Client: How can a small helical binder grip a site made mostly of loops, where acidic and basic side chains mingle with hydrophobic ones? The target is a bacterial DUF4198 domain-containing protein.

Target sequence: MAKTPSKRLAWWLPLLSAVCISAQAHTPYLLPTSFEASPRAVISVDASFADKFFIPEVAFGETRFTVTAPDGSVTPMADVRQFKTRTVAEHQLPDEKGTYRVSTGPRLGAVFRSWERNGKVETARDPATPTPADARLLSHYQSLSVSETYITVGKPSRAALAPSGKGLEIVPVTHPADLFAGEKFDFTVQYDGKPLAAQKVEIFRSAMDLASQHSVDALTTDGEGRISYALPKSGIYLALVRYRADAPAGAAAPQYGNNYTLTFRVLAQ

Starting 79-residue minibinder: NEELRKQLALARDIINTIRRARKFLYDLMNLVEESPEAKSPEGKAALETMEAIDDTLDKMKNYYQRVAAELEQAIAASQ

A model of the two together, with the target as the first chain:
């Protein structure tokens, strides 16, 4: 008995929502010139949004870049230059060996709103466009992006791996300086310090290797937010997590669409 | 040009082997640091020696990184 046409409506609604989410063209990244440095070196990182990694398309700016030193102290990066396709940030390292974390910090972006009307999914053309009275709201969120990477001087250390406890994070368990092809990269995914179970993580390898034009693996966290990723090849990788969460009162949208990326290097055996 | 690519592959293999050796050295240093002997004069001398070995391995890695960069330039110029 077809009292509820919800069978047909229910079938397409999750698919159309997924299509809208997956239609985001650009993904943030933070790429260091090198994953290793000498004491007192000047490190340099590129921050951008792109379709293929690591070919910059839109500068990742309007944020506070930071470096977390081996002792856990956090310093803002003062030498930041925004170009059209990328932002370059540089930092003078101290004379301390260990692992440094480089972060873009959180960057609030565009507000996205979509609705279903007359069986079609439509997207607001600008933030001021009202949701039509005859439409059913499907999504309303503000993009929030963070990209991070690690740079190690001499012997690796672990203090800079500690999570901030704010926002979406990948927390390495295997040290990022110890990633080798044929071995595993263990990490956890959390939001506001709480592990995310059943969370999708997409893995990309650099597009400079023509064999990696799309994600090379799609992973899902366990009940404690853990992934153990078997590293297939050496190269430069990006891990991407997307997570929708409630935004605080007074925010531009009721939710944040969080995008977190970690750039890491895998060494050959 | 084939010889240049062979030499580049060898330089990259050397760099990677040095990185693996440094990882083993760091694992050893961590074990020694956790041992009761770490605070003895012998333990301290061993850790200092291992640090000096790592400094040497770093210099070797940097040298072969320069060799690889020069080979990359030579290959690019030959195309």
């Amino acid at each position: 008995m077809a009292k509820t046409p919800s069978k047909r409506l229910a079938w397409w609604l999750p698919l159309l929502s997924a299509v809208c989410i997956s239609a985001q063209a650009h993904t943030p990244y933070l790429l260091p010139t090198s994953f290793e440095a000498s004491p007192r070196a000047v490190i340099s990182v590129d921050a951008s949004f792109a379709d293929k990694f690591f070919i910059p398309e839109v500068a990742f700016g309007e944020t506070r870049f930071t470096v977390t030193a081996p002792d856990g102290s956090v310093t803002p990066m003062a030498d930041v230059r925004q170009f059209k396709t990328r932002t370059v940030a540089e930092h003078q390292l101290p004379d301390e060996k260990g692992t440094y974390r480089v972060s873009t910090g959180p960057r609030l972006g565009a507000v996205f709103r979509s609705w279903e009307r007359n069986g079609k999914v439509e997207t607001a053309r600008d933030p001021a466009t009202p949701t039509p009275a005859d439409a059913r709201l499907l999504s309303h969120y503000q993009s929030l992006s963070v990209s991070e990477t690690y740079i190690t001087v001499g012997k690796p250390s672990r203090a800079a791996l500690a999570p901030s406890g704010k926002g979406l994070e990948i927390v390495p368990v295997t040290h990022p300086a110890d990633l080798f092809a044929g071995e595993k990269f263990d990490f956890t995914v959390q939001y506001d310090g709480k592990p995310l179970a059943a969370q999708k993580v997409e893995i990309f390898r650099s597009a400079m290797d023509l064999a990696s034009q799309h994600s090379v693996d799609a992973l899902t966290t366990d009940g404690e937010g853990r992934i153990s990723y078997a590293l297939p090849k050496s190269g430069i990788y990006l891990a991407l997590v997307r997570y929708r969460a409630d935004a605080p009162a007074g925010a531009a949208a009721p939710q944040y669409g969080n995008n977190y990326t970690l750039t890491f290097r895998v060494l050959a055996q | 040009n084939e010889e240049l690519r062979k030499q580049l592959a060898l330089a990259r293999d050397i760099i990677n082997t040095i990185r693996r050796a440094r990882k083993f050295l760091y694992d050893l240093m961590n074990l020694v640091e956790e041992s009761p002997e770490a605070k003895s004069p012998e333990g301290k001398a061993a850790l200092e020696t291992m640090e000096a070995i790592d400094d040497t391995l770093d210099k070797m890695k940097n040298y072969y990184q320069r060799v690889a960069a020069e080979l990359e330039q030579a290959i690019a110029a030959s195309q």

Consultant: Every structure and outcome here is computed rather than measured. The binder's first helix meets target F180, L267 and the G154–P156 loop, while its second forms salt bridges with target K97 and E36. Each variant is compared with the parent sequence, the best design so far.

Client: What do R22→A and Y26→A do in the first helix?

Consultant: They bring a large predicted loss, with no reliable placement of the binder. R22 only grazes target G154, but Y26 hydrogen-bonds to that residue's backbone and lies against G154, K155 and P156. Losing the tyrosine plausibly matters more, though neither change is isolated.

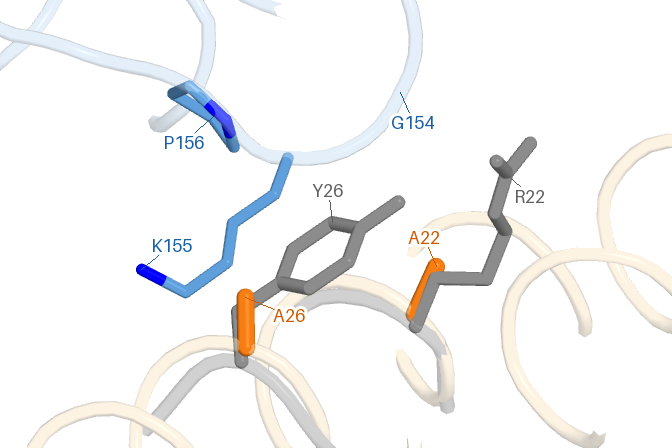
Y26→A and R22→A overlaid on the parent's pose near target G154, K155 and P156, with old side chains gray, new ones orange and target residues blue. The close-ups each come from a single predicted structure, whose polar contacts are dashed; the text follows the consensus of the predictions, so the two can differ.

Client: And R20→M with D55→N?

Consultant: That comes out behind in the prediction. Methionine still touches target F180 but loses arginine's hydrogen bond to the Q269 backbone. On the second helix, D55's salt bridge to target K97 becomes a hydrogen bond, presumably weaker. Binder Y26 also loses its hydrogen bond.

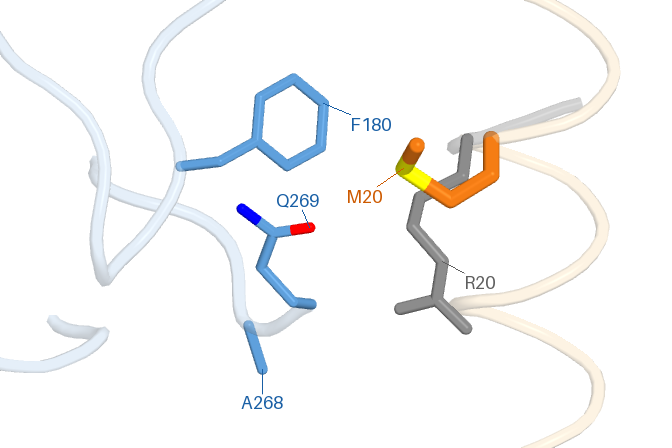
R20→M near target F180 and Q269.

Client: What about R19→D and Q73→A?

Consultant: A predicted gain, so both are carried forward. Position 19 keeps touching target L267 and escapes repulsion from R265, but its salt bridge with E36 becomes a like-charge encounter. Binder D58 and K61 also gain like-charged neighbors, and position 73 has no steady contact. These contacts don't explain the gain.

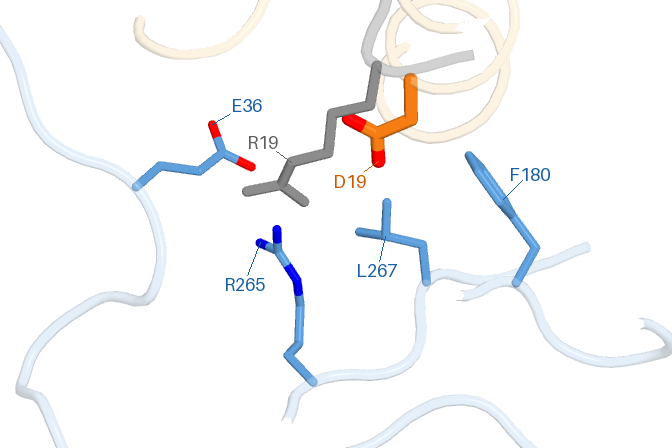
R19→D among target E36, R265 and L267.

Client: D19→E together with N30→Y?

Consultant: This variant is predicted to bind far worse and has no dependable pose. Glutamate lengthens an acid already near target E36, while tyrosine may be too bulky to reproduce N30's hydrogen bond to target K155.

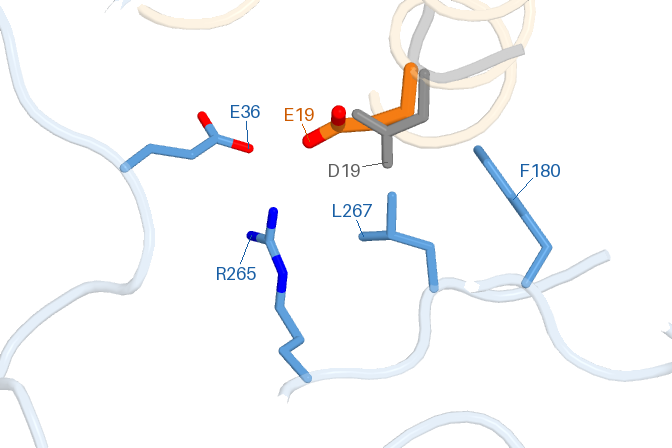
D19→E near target E36 and L267.

Client: How do R20→V and R22→N fare?

Consultant: They are far inferior by the score, leaving the docking uncertain. In the parent sequence, R20 rests against target F180 and Q269 and pairs with E183, while R22 brushes target E36 and G154. Both replacements sacrifice reach and positive charge, a likely cost.

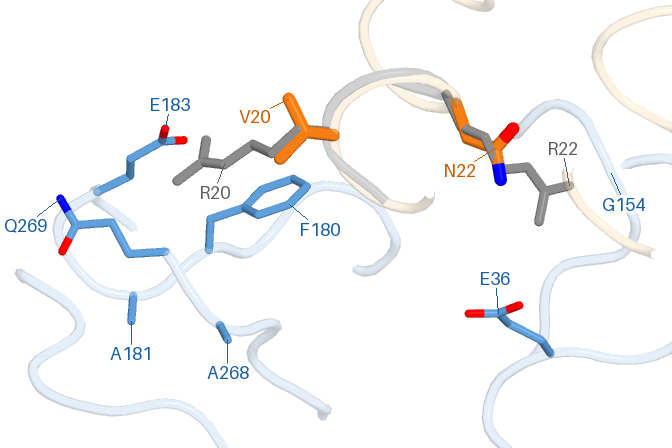
R20→V and R22→N overlaid on the parent's pose near target E36, G154, F180 and E183.

Client: Suppose R20→M comes with N30→W?

Consultant: The predicted loss is large, and no convincing complex emerges. Methionine cannot form the salt bridge to target E183, and tryptophan puts a large ring where a small amide bonds to target K155.

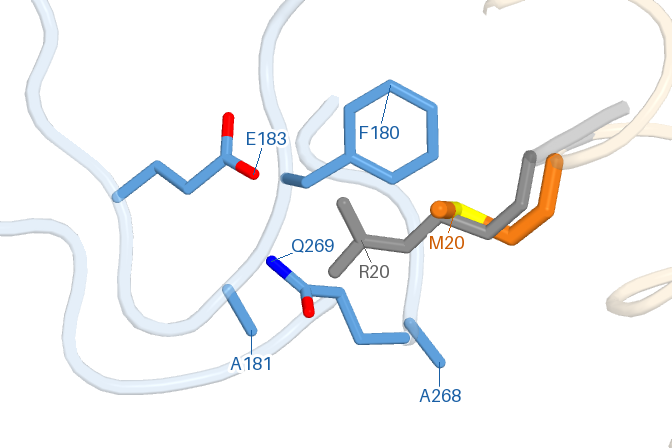
R20→M beside target F180 and E183.

Client: What happens with N16→V and Y26→L?

Consultant: They fall far behind in the prediction, without a settled pose. N16 touches target A268 in the parent sequence. Leucine keeps position 26 hydrophobic but lacks the ring and hydroxyl that seem to suit the target's G154 loop, though valine may share the blame.

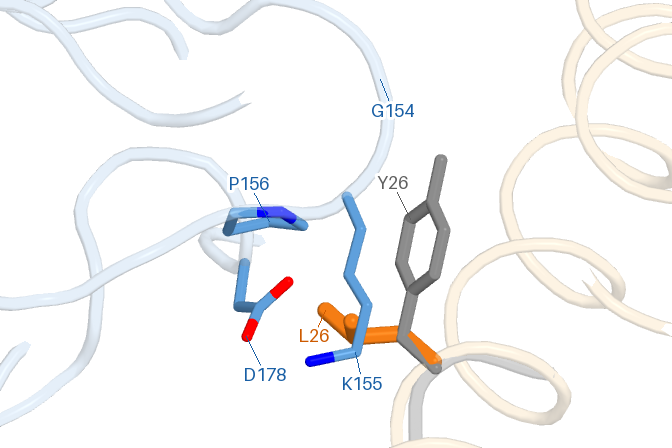
Y26→L overlaid on the parent's pose near target G154, K155 and P156.

Client: And K23→M plus D55→W?

Consultant: The pair is predicted to be strongly deleterious, with no trustworthy placement. Methionine might mimic K23's contact with target F180, but tryptophan cannot replace D55's charge pairing with target K97.

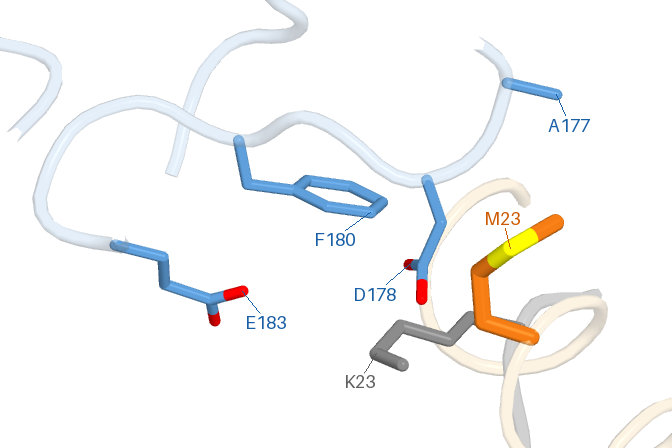
K23→M near target D178 and F180.

Client: M29→Q with E51→N?

Consultant: This one is inferior by the score. Glutamine preserves methionine's contact with target K155, but the shorter, neutral N51 loses the salt bridge to target K97, a plausible cause. Binder Y26 also stops nestling against target G154.

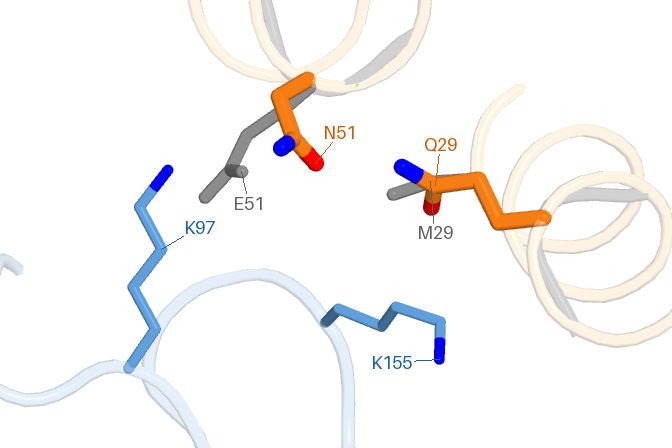
M29→Q and E51→N with target K155 and K97.

Client: How about K23→H and K61→R?

Consultant: They are predicted to bind worse. Histidine keeps contact with target F180 and adds D178. Arginine, like the lysine before it, pairs with target E36 while sitting near R265. The contacts offer no clear explanation.

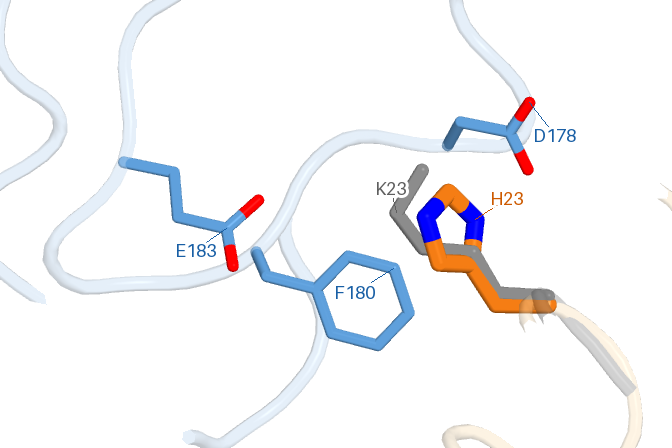
K23→H beside target D178 and F180.

Client: What do D19→V and D55→Y give?

Consultant: A predicted loss. Valine shifts from target L267 to F180 and removes a repulsion with E36. Tyrosine finds no steady partner, however, and both binder salt bridges to target K97, from positions 51 and 55, disappear along with binder Y26's hydrogen bond. That probably outweighs any relief.

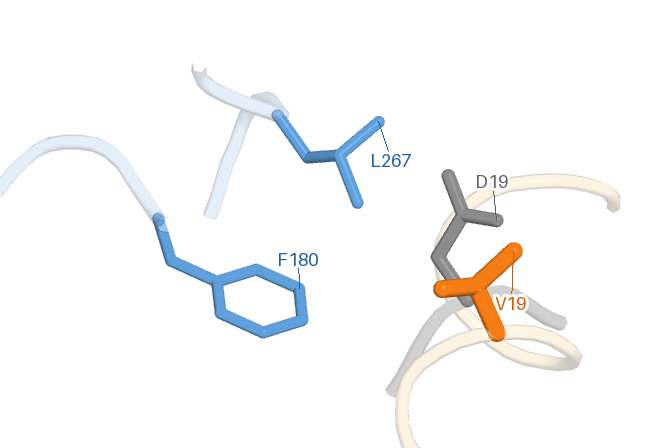
D19→V near target F180 and L267.

Client: D19→K and R20→Q?

Consultant: The variant comes out far behind in the prediction, its position unresolved. Lysine could attract target E36 but returns positive charge near R265, and neutral glutamine cannot keep the salt bridge to target E183.

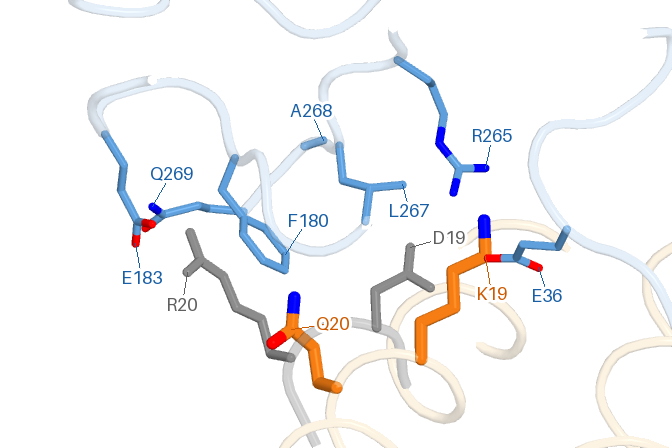
D19→K and R20→Q among target E36, E183 and R265.

Client: What about D58→F and K59→A in the second helix?

Consultant: They yield a large predicted gain, and both join the parent sequence. D58 puts an acid near target E36, whereas phenylalanine lies across E36, A37 and S38. Binder D19's repulsion with target E36 also vanishes. Position 59 has no steady contact either way, so trading repulsion for packing at 58 is the likely reason, though it is not isolated.

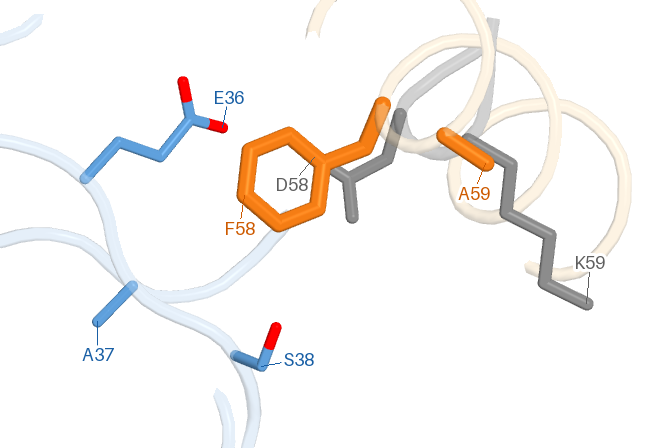
D58→F and K59→A with target E36, A37 and S38.

Client: And D19→E with K23→A?

Consultant: That is predicted to be deleterious. K23 now forms a salt bridge with target D178, which alanine forfeits while still touching F180. The longer acid at 19 keeps target L267, loses F180 and again approaches E36. Either charge effect could be responsible, despite new contacts from binder N16.

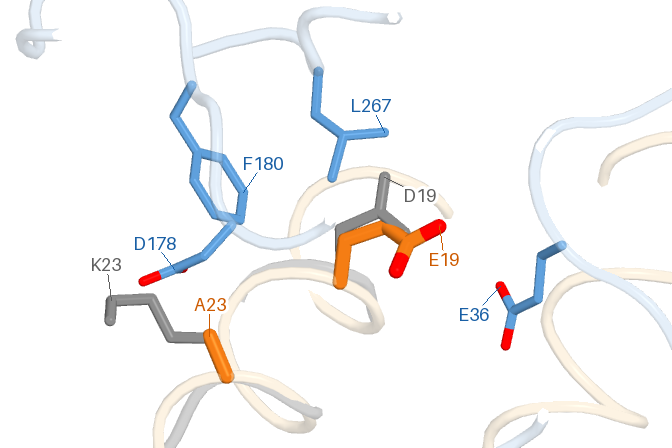
D19→E and K23→A near target E36, D178, F180 and L267.

Client: How do R20→Y and F58→D compare?

Consultant: They are inferior by the score. Tyrosine touches target F180 and Q269 but gives up the E183 salt bridge. Aspartate swaps the ring's packing for repulsion with target E36, and binder R22 loses the salt bridge it makes there in the parent sequence.

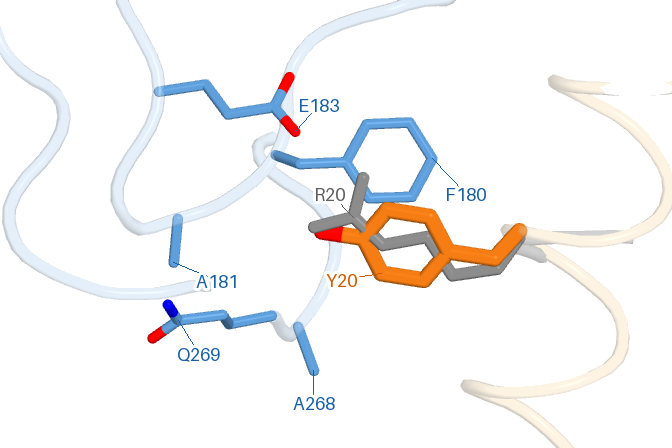
R20→Y near target F180, E183 and Q269.

Client: R20→S with Y26→Q?

Consultant: Predicted binding is far worse, with no credible pose. Serine lacks the length and charge to engage target F180 and E183. Glutamine can hydrogen-bond but offers the target's G154–P156 loop no ring.

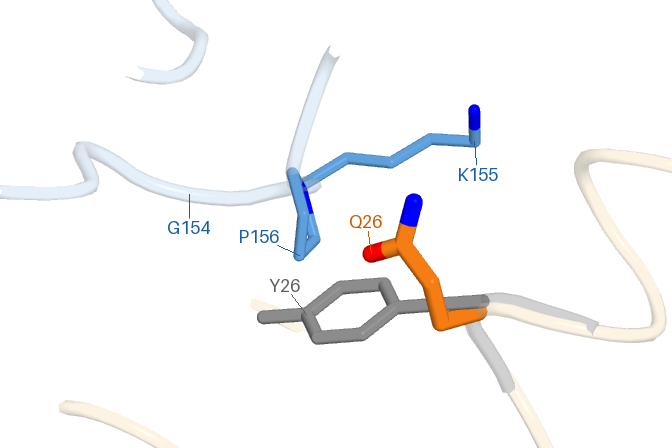
Y26→Q overlaid on the parent's pose near target G154, K155 and P156.

Client: What of R20→K and M29→L?

Consultant: They come out behind in the prediction. Leucine maintains contact with target K155, but lysine leaves target F180 and E183 for Q269, and binder D19 again nears target E36. This suggests that charge alone may not suffice at 20.

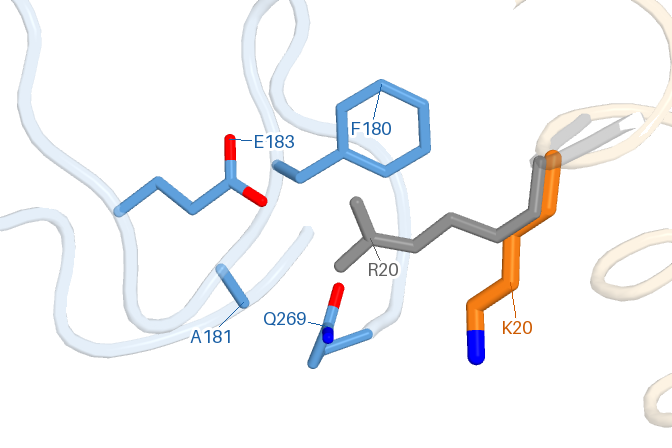
R20→K near target F180, E183 and Q269.

Client: Which design is best overall?

Consultant: The one carrying R19→D, D58→F, K59→A and Q73→A. It is predicted to bind far better than the start, with a confidently modelled interface.

Its sequence: NEELRKQLALARDIINTIDRARKFLYDLMNLVEESPEAKSPEGKAALETMEAIDDTLFAMKNYYQRVAAELEAAIAASQ

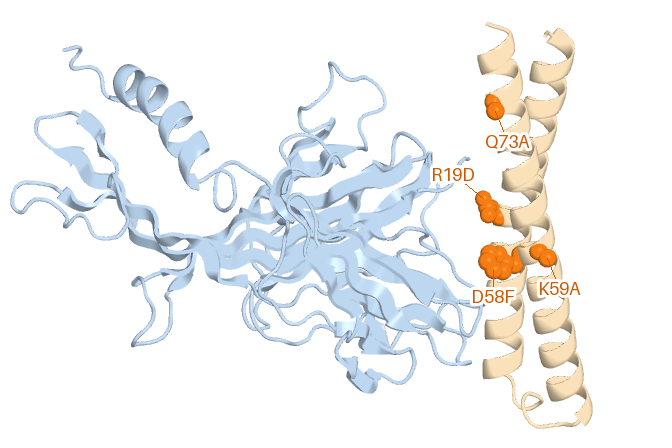
The final complex, with the target pale blue, the binder pale orange and side chains that differ from the start as orange spheres.

Client: So what does this target want from a binder?

Consultant: The predictions favor aromatic rings against two target loops: binder Y26 on G154–P156, with a hydrogen bond to the backbone, and binder F58 on E36–S38. They also favor long basic side chains, R20 and K23, that lie against target F180 while pairing with E183 and D178 respectively. Aspartate is the preferred residue at 19, beside target F180 and L267, for unclear reasons.

Around these, binder E51 and D55 supply acids for target K97, binder R22 and K61 supply bases for target E36, and binder M29, N30 and E33 meet target K155 with packing, a hydrogen bond and a salt bridge.

Because the changes come in pairs, individual preferences remain inferences. Still, the predictions disfavor replacing R20 or Y26, putting bulky rings at 30 or 55, neutralizing the acids facing target K97, or placing an acid at 58.